Student: What is the starting design, and how does it sit on its target?
The target is an FeS assembly SUF system protein from Ignavibacteriota: MRINYKQQQLIDDLFDHIKKKYPEIILKNLDVSPDDPEHIWINVIADMDEDKEIEMMEYSAELEADLLLDYGYRISIMPENPNAVYC
The binder is a 93-residue minibinder: MKYVYKVIVQLKKKDGSVALKFAALTTDKNEIIRKARQYLREIEKRINEDINPEDVKSVRLFMFKVKPGGRVISEVYRFPYKDIRSLIKELSQ

The predicted pose of the binder on its target:
């Protein structure tokens, strides 16, 4: 996986913005989309109900859209639940 | 006016883990629909090949439409894996 200095800044900034608003997220790892080698995934563990998860994903999508339009980089927050699921 | 589209597709197992996940982020509305369908088909294929269907809980599909500096519109679908083909047809309209 190749990440240039600017991408790393944007990755860190994106995660920090999400973490500030949703402090319960935990950074798991960085990954590359199997479908698009230029699309970087920030995998996070999000112990939150589905409504809050969707709210966080909407907030992240807004920031991710700015990164795509302003810099041409595809960088996404990719949430995973801890091993307990409540419906 | 230009929108950004995002899709996330997840295969969730009964133990709560995410066994497969896919995402796309693009300004092309037709591309995001094609990607959503592609990812659902890939999940269906993997269940037939190497993921035990008895371990599967559900598939989640998240679709986002983003106006920069503005609002985000989201749609979320949660369904049994058996319903994947019906969802693919719905996305084709």
């Amino acid at each position: 996986m190749r990440i240039n200095y600017k991408q790393q800044q944007l990755i860190d900034d994106l995660f920090d913005h999400i973490k500030k608003k949703y402090p319960e997220i935990i950074l798991k790892n960085l990954d590359v989309s199997p479908d698009d080698p230029e699309h970087i995934w920030i995998n996070v563990i999000a112990d939150m109900d589905e409504d809050k998860e969707i709210e966080m994903m909407e907030y992240s999508a807004e920031l991710e859209a700015d990164l795509l339009l302003d810099y041409g980089y595809r960088i996404s927050i990719m949430p995973e639940n801890p091993n307990a699921v409540y419906c | 006016m230009k929108y950004v589209y995002k899709v996330i597709v997840q295969l969730k197992k009964k133990d709560g883990s995410v066994a497969l996940k896919f995402a796309a982020l693009t300004t092309d509305k037709n591309e995001i629909i094609r990607k959503a369908r592609q990812y659902l088909r890939e999940i269906e294929k993997r269940i037939n090949e190497d993921i035990n269907p008895e371990d599967v809980k559900s598939v989640r599909l998240f679709m986002f439409k983003v106006k920069p500096g503005g609002r985000v519109i989201s749609e979320v679908y949660r369904f049994p894996y058996k319903d994947i083909r019906s969802l693919i047809k719905e996305l084709s309209q």

Tutor: The binder lays its sheet across the target's helix spanning Glu50 to Leu69 and the neighbouring strands, which carry Trp41 and Met78. A binder helix reaches the target's loop residue Asp35. All structures and binding outcomes here are computed rather than measured.

Student: What does p.Lys21Met do in the binder's second strand?

Tutor: Predicted affinity is higher, so this variant becomes the template. Lys21 touches the target's Trp41 and Met78, hydrogen-bonds to Asn43 and forms a salt bridge with Glu80. Methionine keeps only Met78, but binder Lys6 and Lys12 gain hydrogen bonds to the target backbone at Ile77 and Asn81. An uncharged side chain may let the neighbouring strand settle better.

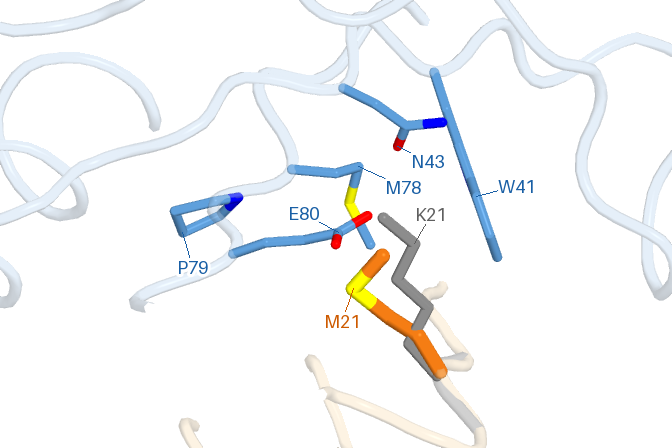
Binder edit p.Lys21Met near target Trp41, Asn43, Met78 and Glu80, with the old side chain gray, the new one orange and target residues blue. In every panel, a dashed line is a polar contact in that particular model; the description keeps to bonds found in a majority of the models.

Student: What about p.Lys6Ala with p.Ala24Ser?

Tutor: The pair is predicted to be tolerated, and the template stays. Alanine in the first strand gives up Lys6's links to target Glu64 and Ile77, while position 24 only grazes the target's His39 either way. Those lysine contacts appear dispensable.

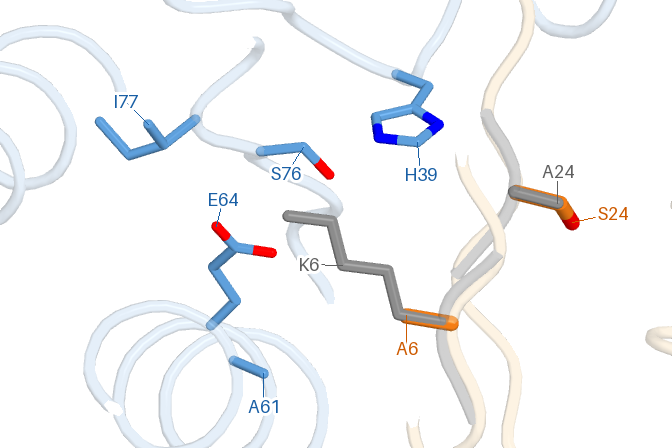
Edits p.Lys6Ala and p.Ala24Ser with target His39, Glu64 and Ile77.

Student: And p.Lys6Tyr with p.Gln38Tyr?

Tutor: This variant is predicted to bind worse and is dropped. Tyr6 adds contacts with target Met57, Ala61 and Ser76, and replaces the Glu64 salt bridge with a hydrogen bond. In the binder helix, Tyr38 loses glutamine's hydrogen bond to target Asp35. Either edit could be responsible.

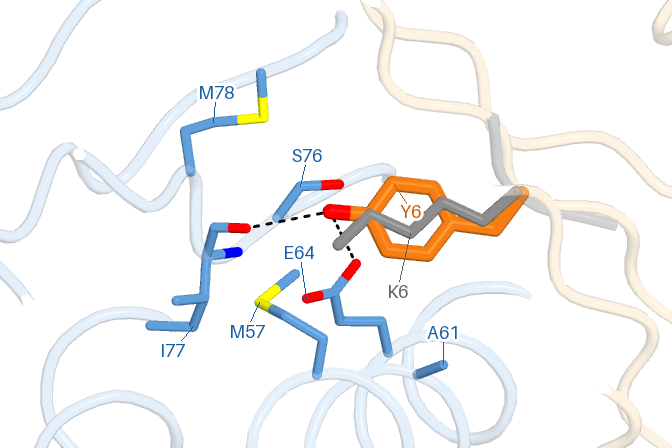
Edit p.Lys6Tyr with target Met57, Ala61, Glu64 and Ser76.

Student: How does p.Ile8Arg fare in the first strand?

Tutor: The modelled interaction gets weaker, so isoleucine stays. Arginine leaves the target's Met78 for Met57 and Pro79, hydrogen-bonding to the latter's backbone. Meanwhile binder Lys6, Gln10 and Lys12 lose their hydrogen bonds to the target backbone. A long, charged side chain in this nonpolar spot probably displaces the strand.

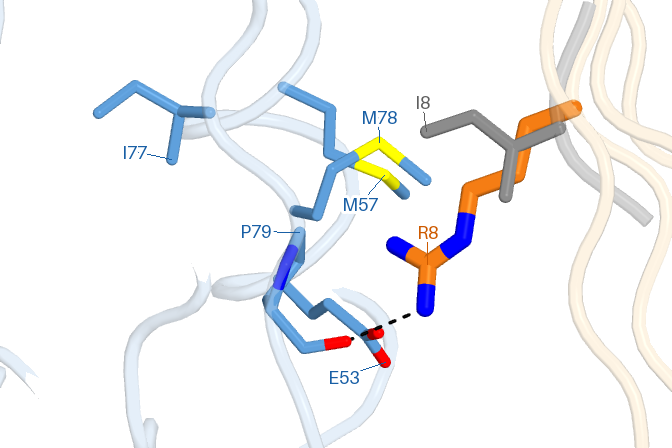
Edit p.Ile8Arg with target Met57, Met78 and Pro79.

Student: What happens with p.Leu25Gln and p.Phe62Trp?

Tutor: Predicted affinity hardly moves, and neither is kept. In the second strand, Leu25 rests against target Arg74, whereas glutamine touches Leu68 and hydrogen-bonds with Glu64 and Arg74. In the third, tryptophan extends phenylalanine's contact with target Met57 to Glu53 and Ile54. More contacts need not improve a prediction.

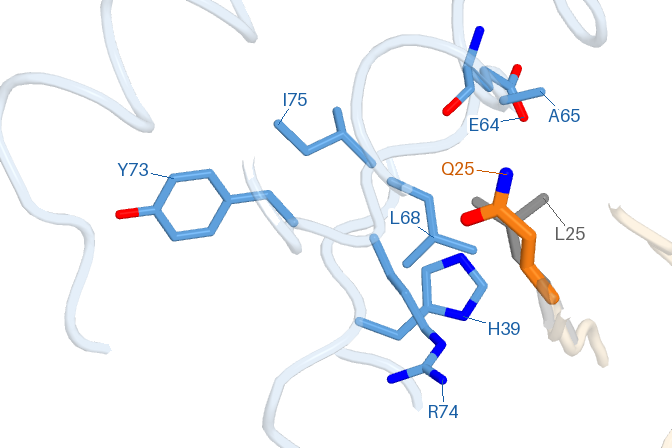
Edit p.Leu25Gln with target Glu64, Leu68 and Arg74.

Student: And p.Thr26Arg, in the second strand?

Tutor: It is predicted to bind about as well, leaving the template unchanged. Threonine skims the target's Leu68. Arginine forms a salt bridge with target Asp36 but also lies against the positive Arg74, so attraction and repulsion may cancel.

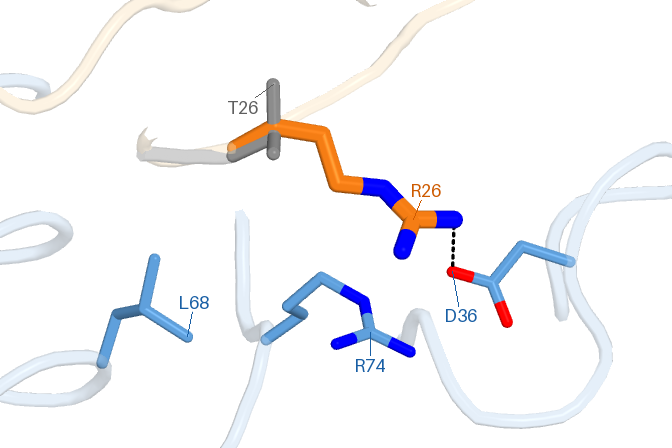
Edit p.Thr26Arg with target Asp36, Leu68 and Arg74.

Student: What of p.Thr27Gln, in the following loop?

Tutor: The modelled interaction holds steady, so threonine remains. It only brushes target Leu68 and Leu69. The longer glutamine settles against Leu69, but that peripheral contact seems to add little.

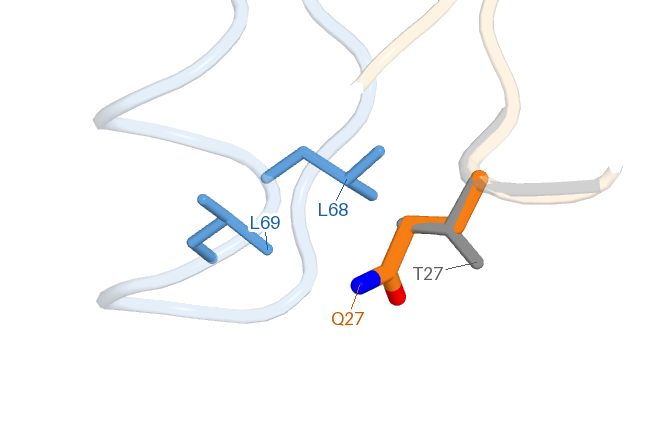
Edit p.Thr27Gln with target Leu68 and Leu69.

Student: What do p.Ser58Phe and p.Phe79Met do together?

Tutor: This variant is predicted to bind more tightly and becomes the template. In the third strand, Ser58 hardly reaches the target's Tyr86, whereas phenylalanine lies against it. Position 79, in the fourth strand, has no lasting target contact before or after. The aromatic pairing is the likelier cause, though neither edit is tested alone.

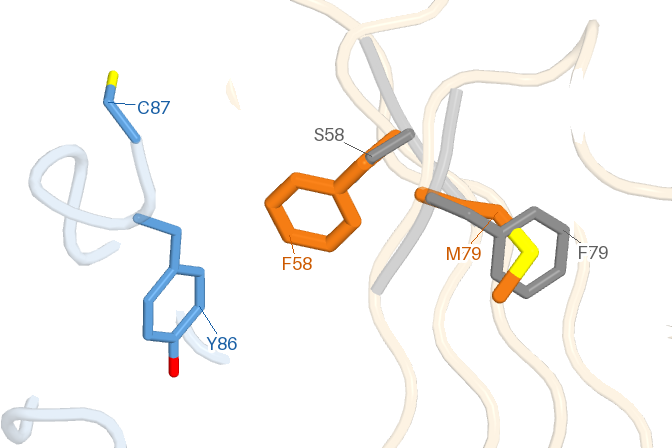
Edits p.Ser58Phe and p.Phe79Met with target Tyr86 and Cys87.

Student: How about p.Lys12Tyr with p.Val66Ile?

Tutor: Predicted affinity is similar, and neither carries forward. In the first strand, Tyr12 retains lysine's hydrogen bond to the target's Asn81 backbone and adds contact with Ala84. In the third, Ile66 meets target Ala61 and Ala65 just as valine does.

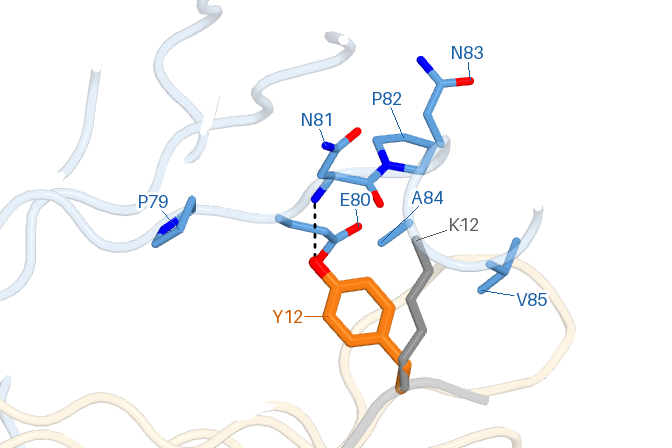
Edit p.Lys12Tyr with target Asn81 and Ala84.

Student: And p.Ala23Gly, in the second strand?

Tutor: It is predicted to be tolerated, though the template keeps alanine. Alanine's methyl group nestles against target Trp41 and Met78, which glycine scarcely reaches. That small contact apparently contributes little.

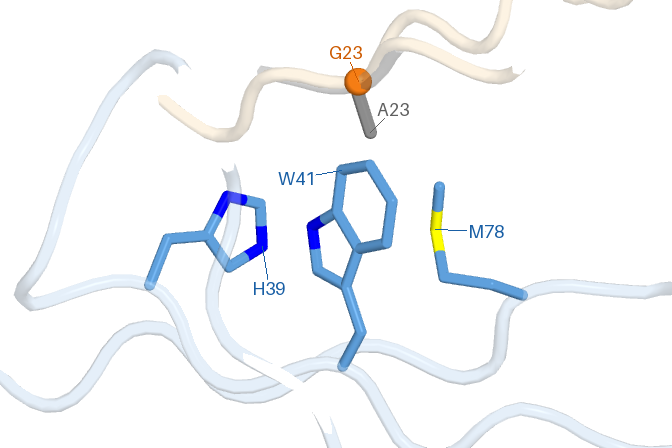
Edit p.Ala23Gly with target His39, Trp41 and Met78.

Student: What follows from p.Ser17Thr with p.Ser74Ala?

Tutor: The modelled interaction is essentially unchanged, as is the template. Loop position 17 makes no consistent target contact either way. In the fourth strand, Ala74 still touches target Glu58 but loses serine's hydrogen bond, which may be worth little when water can replace it.

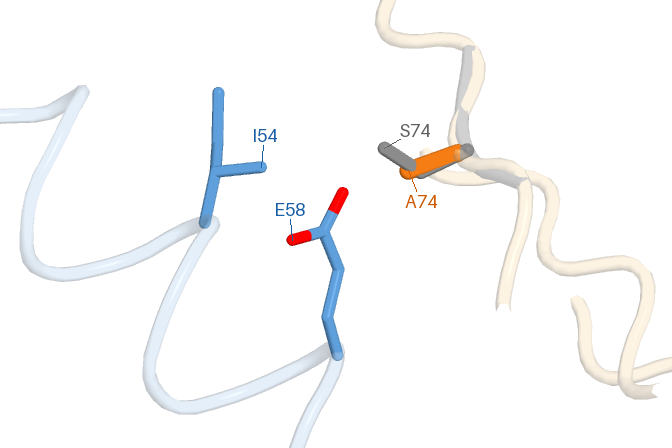
Edit p.Ser74Ala with target Ile54 and Glu58.

Student: What does p.Lys12Tyr do alone?

Tutor: Predicted affinity stays level, so lysine remains. The hydrogen bond to target Asn81 persists, and binder Tyr12 and Phe58 both gain contact with Ala84. Position 12 seems not to need its charge.

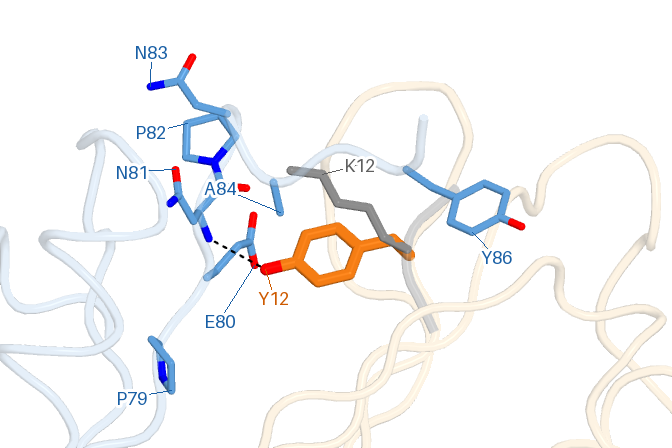
Edit p.Lys12Tyr with target Asn81, Ala84 and Tyr86.

Student: And p.Lys12Tyr combined with p.Ser17Thr?

Tutor: The combination is predicted to bind no better or worse, and is set aside. Tyr12 again meets target Asn81 and Ala84. Thr17 now grazes target Glu80, to which binder Val18 gains a backbone hydrogen bond, without evident benefit.

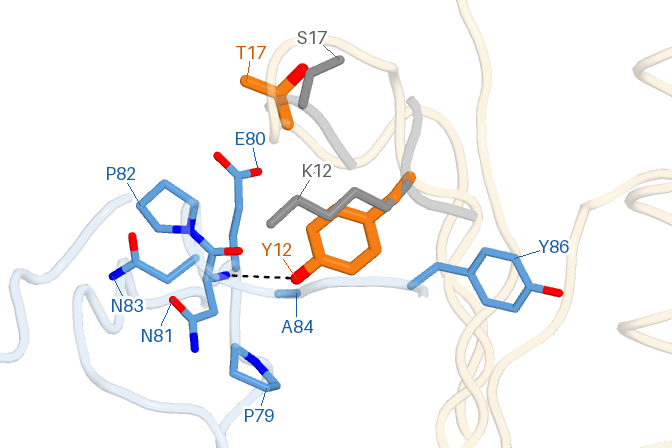
Edits p.Lys12Tyr and p.Ser17Thr with target Glu80, Asn81 and Ala84.

Student: What about p.Lys12Tyr with p.Ala23Gly?

Tutor: Together they are predicted to be tolerated, but the template stands. Tyrosine adds its contact with target Ala84, while glycine loosens those with Trp41 and Met78. Each is neutral alone, so this is unlikely to be a large gain masking a large loss.

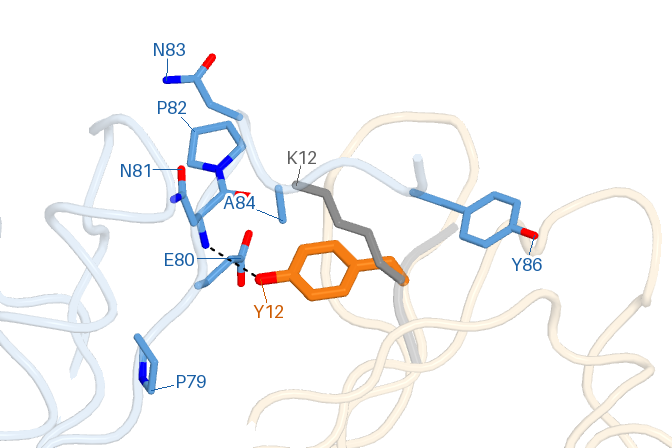
Edit p.Lys12Tyr with target Glu80, Asn81 and Ala84.

Student: How do p.Phe64Leu and p.Val66Ile fare in the third strand?

Tutor: Little changes in predicted affinity, and neither is adopted. Phe64 covers target Met57, Glu58 and Ala61, whereas leucine keeps only Glu58. Ile66 preserves valine's contacts. Binder Phe62 gains contact with target Ile54 and Met57, perhaps compensating for the lost ring.

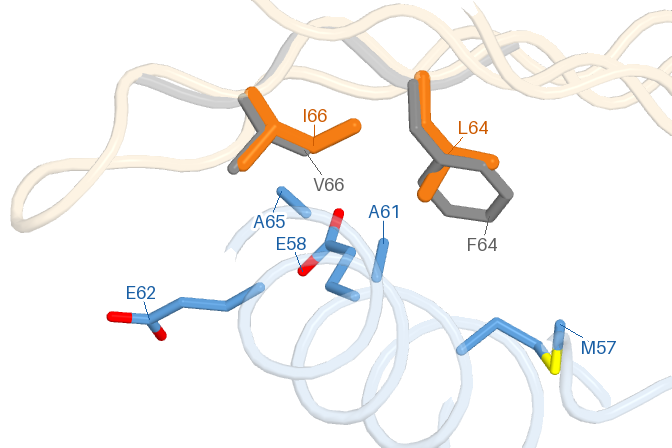
Edits p.Phe64Leu and p.Val66Ile with target Met57, Glu58, Ala61 and Ala65.

Student: And p.Thr26Met with p.Gln38Arg?

Tutor: The modelled interaction is about as strong, so the template is retained. Met26, like threonine, only skims target Leu68. Arg38 turns the hydrogen bond with target Asp35 into a salt bridge, but binder Lys35 loses its close packing there, possibly an even trade.

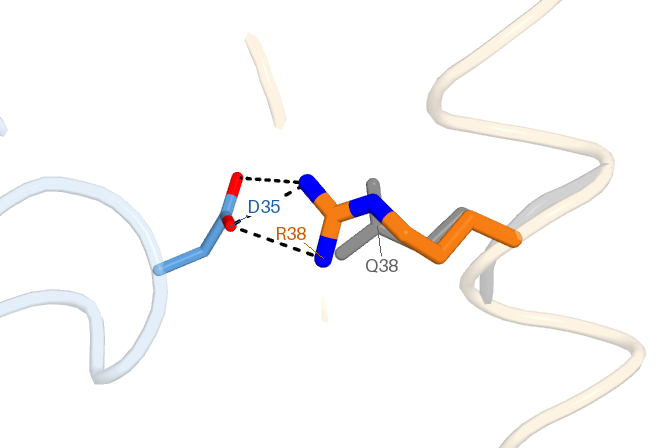
Edit p.Gln38Arg with target Asp35.

Student: Which design comes out best overall?

Tutor: The one carrying p.Lys21Met, p.Ser58Phe and p.Phe79Met. It is predicted to bind better than the start, with a confidently modelled interface.
Its sequence is: MKYVYKVIVQLKKKDGSVALMFAALTTDKNEIIRKARQYLREIEKRINEDINPEDVKFVRLFMFKVKPGGRVISEVYRMPYKDIRSLIKELSQ

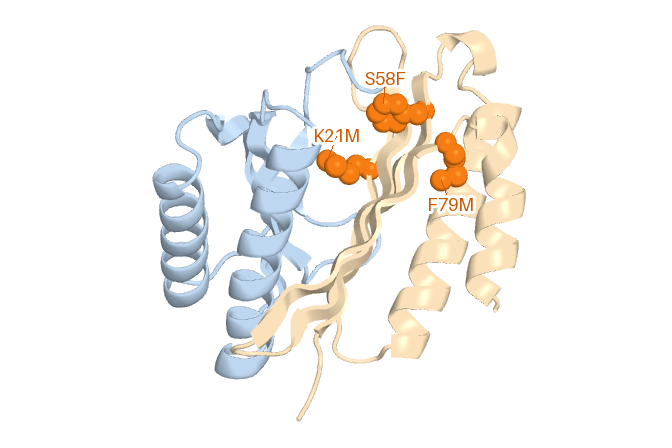
The whole final complex, with the target pale blue, the binder pale orange and side chains that differ from the start as orange spheres.

Student: So what does this target want from a binder?

Tutor: The predictions favor uncharged, nonpolar side chains around the target's Met78, namely binder Ile8 and Met21, with the first strand hydrogen-bonded to the target backbone at Pro79 and Asn81. They also favor Phe58 against target Tyr86, although that edit comes paired with Met79.

Binder Val4, Phe64, Val66, Pro68 and Val76 provide a nonpolar face for the target helix, with room for conservative swaps at 64 and 66. Binder Arg60 and Arg78 supply positive charge near target Glu50, and Lys35, Gln38 and Tyr39 offer polar partners to target Asp35. Of these, only position 38 is varied, and it accepts arginine.

The predictions argue against arginine at binder position 8 and against tyrosines at 6 and 38 together. Extra contacts from binder positions 12, 26 and 27 bring no predicted gain.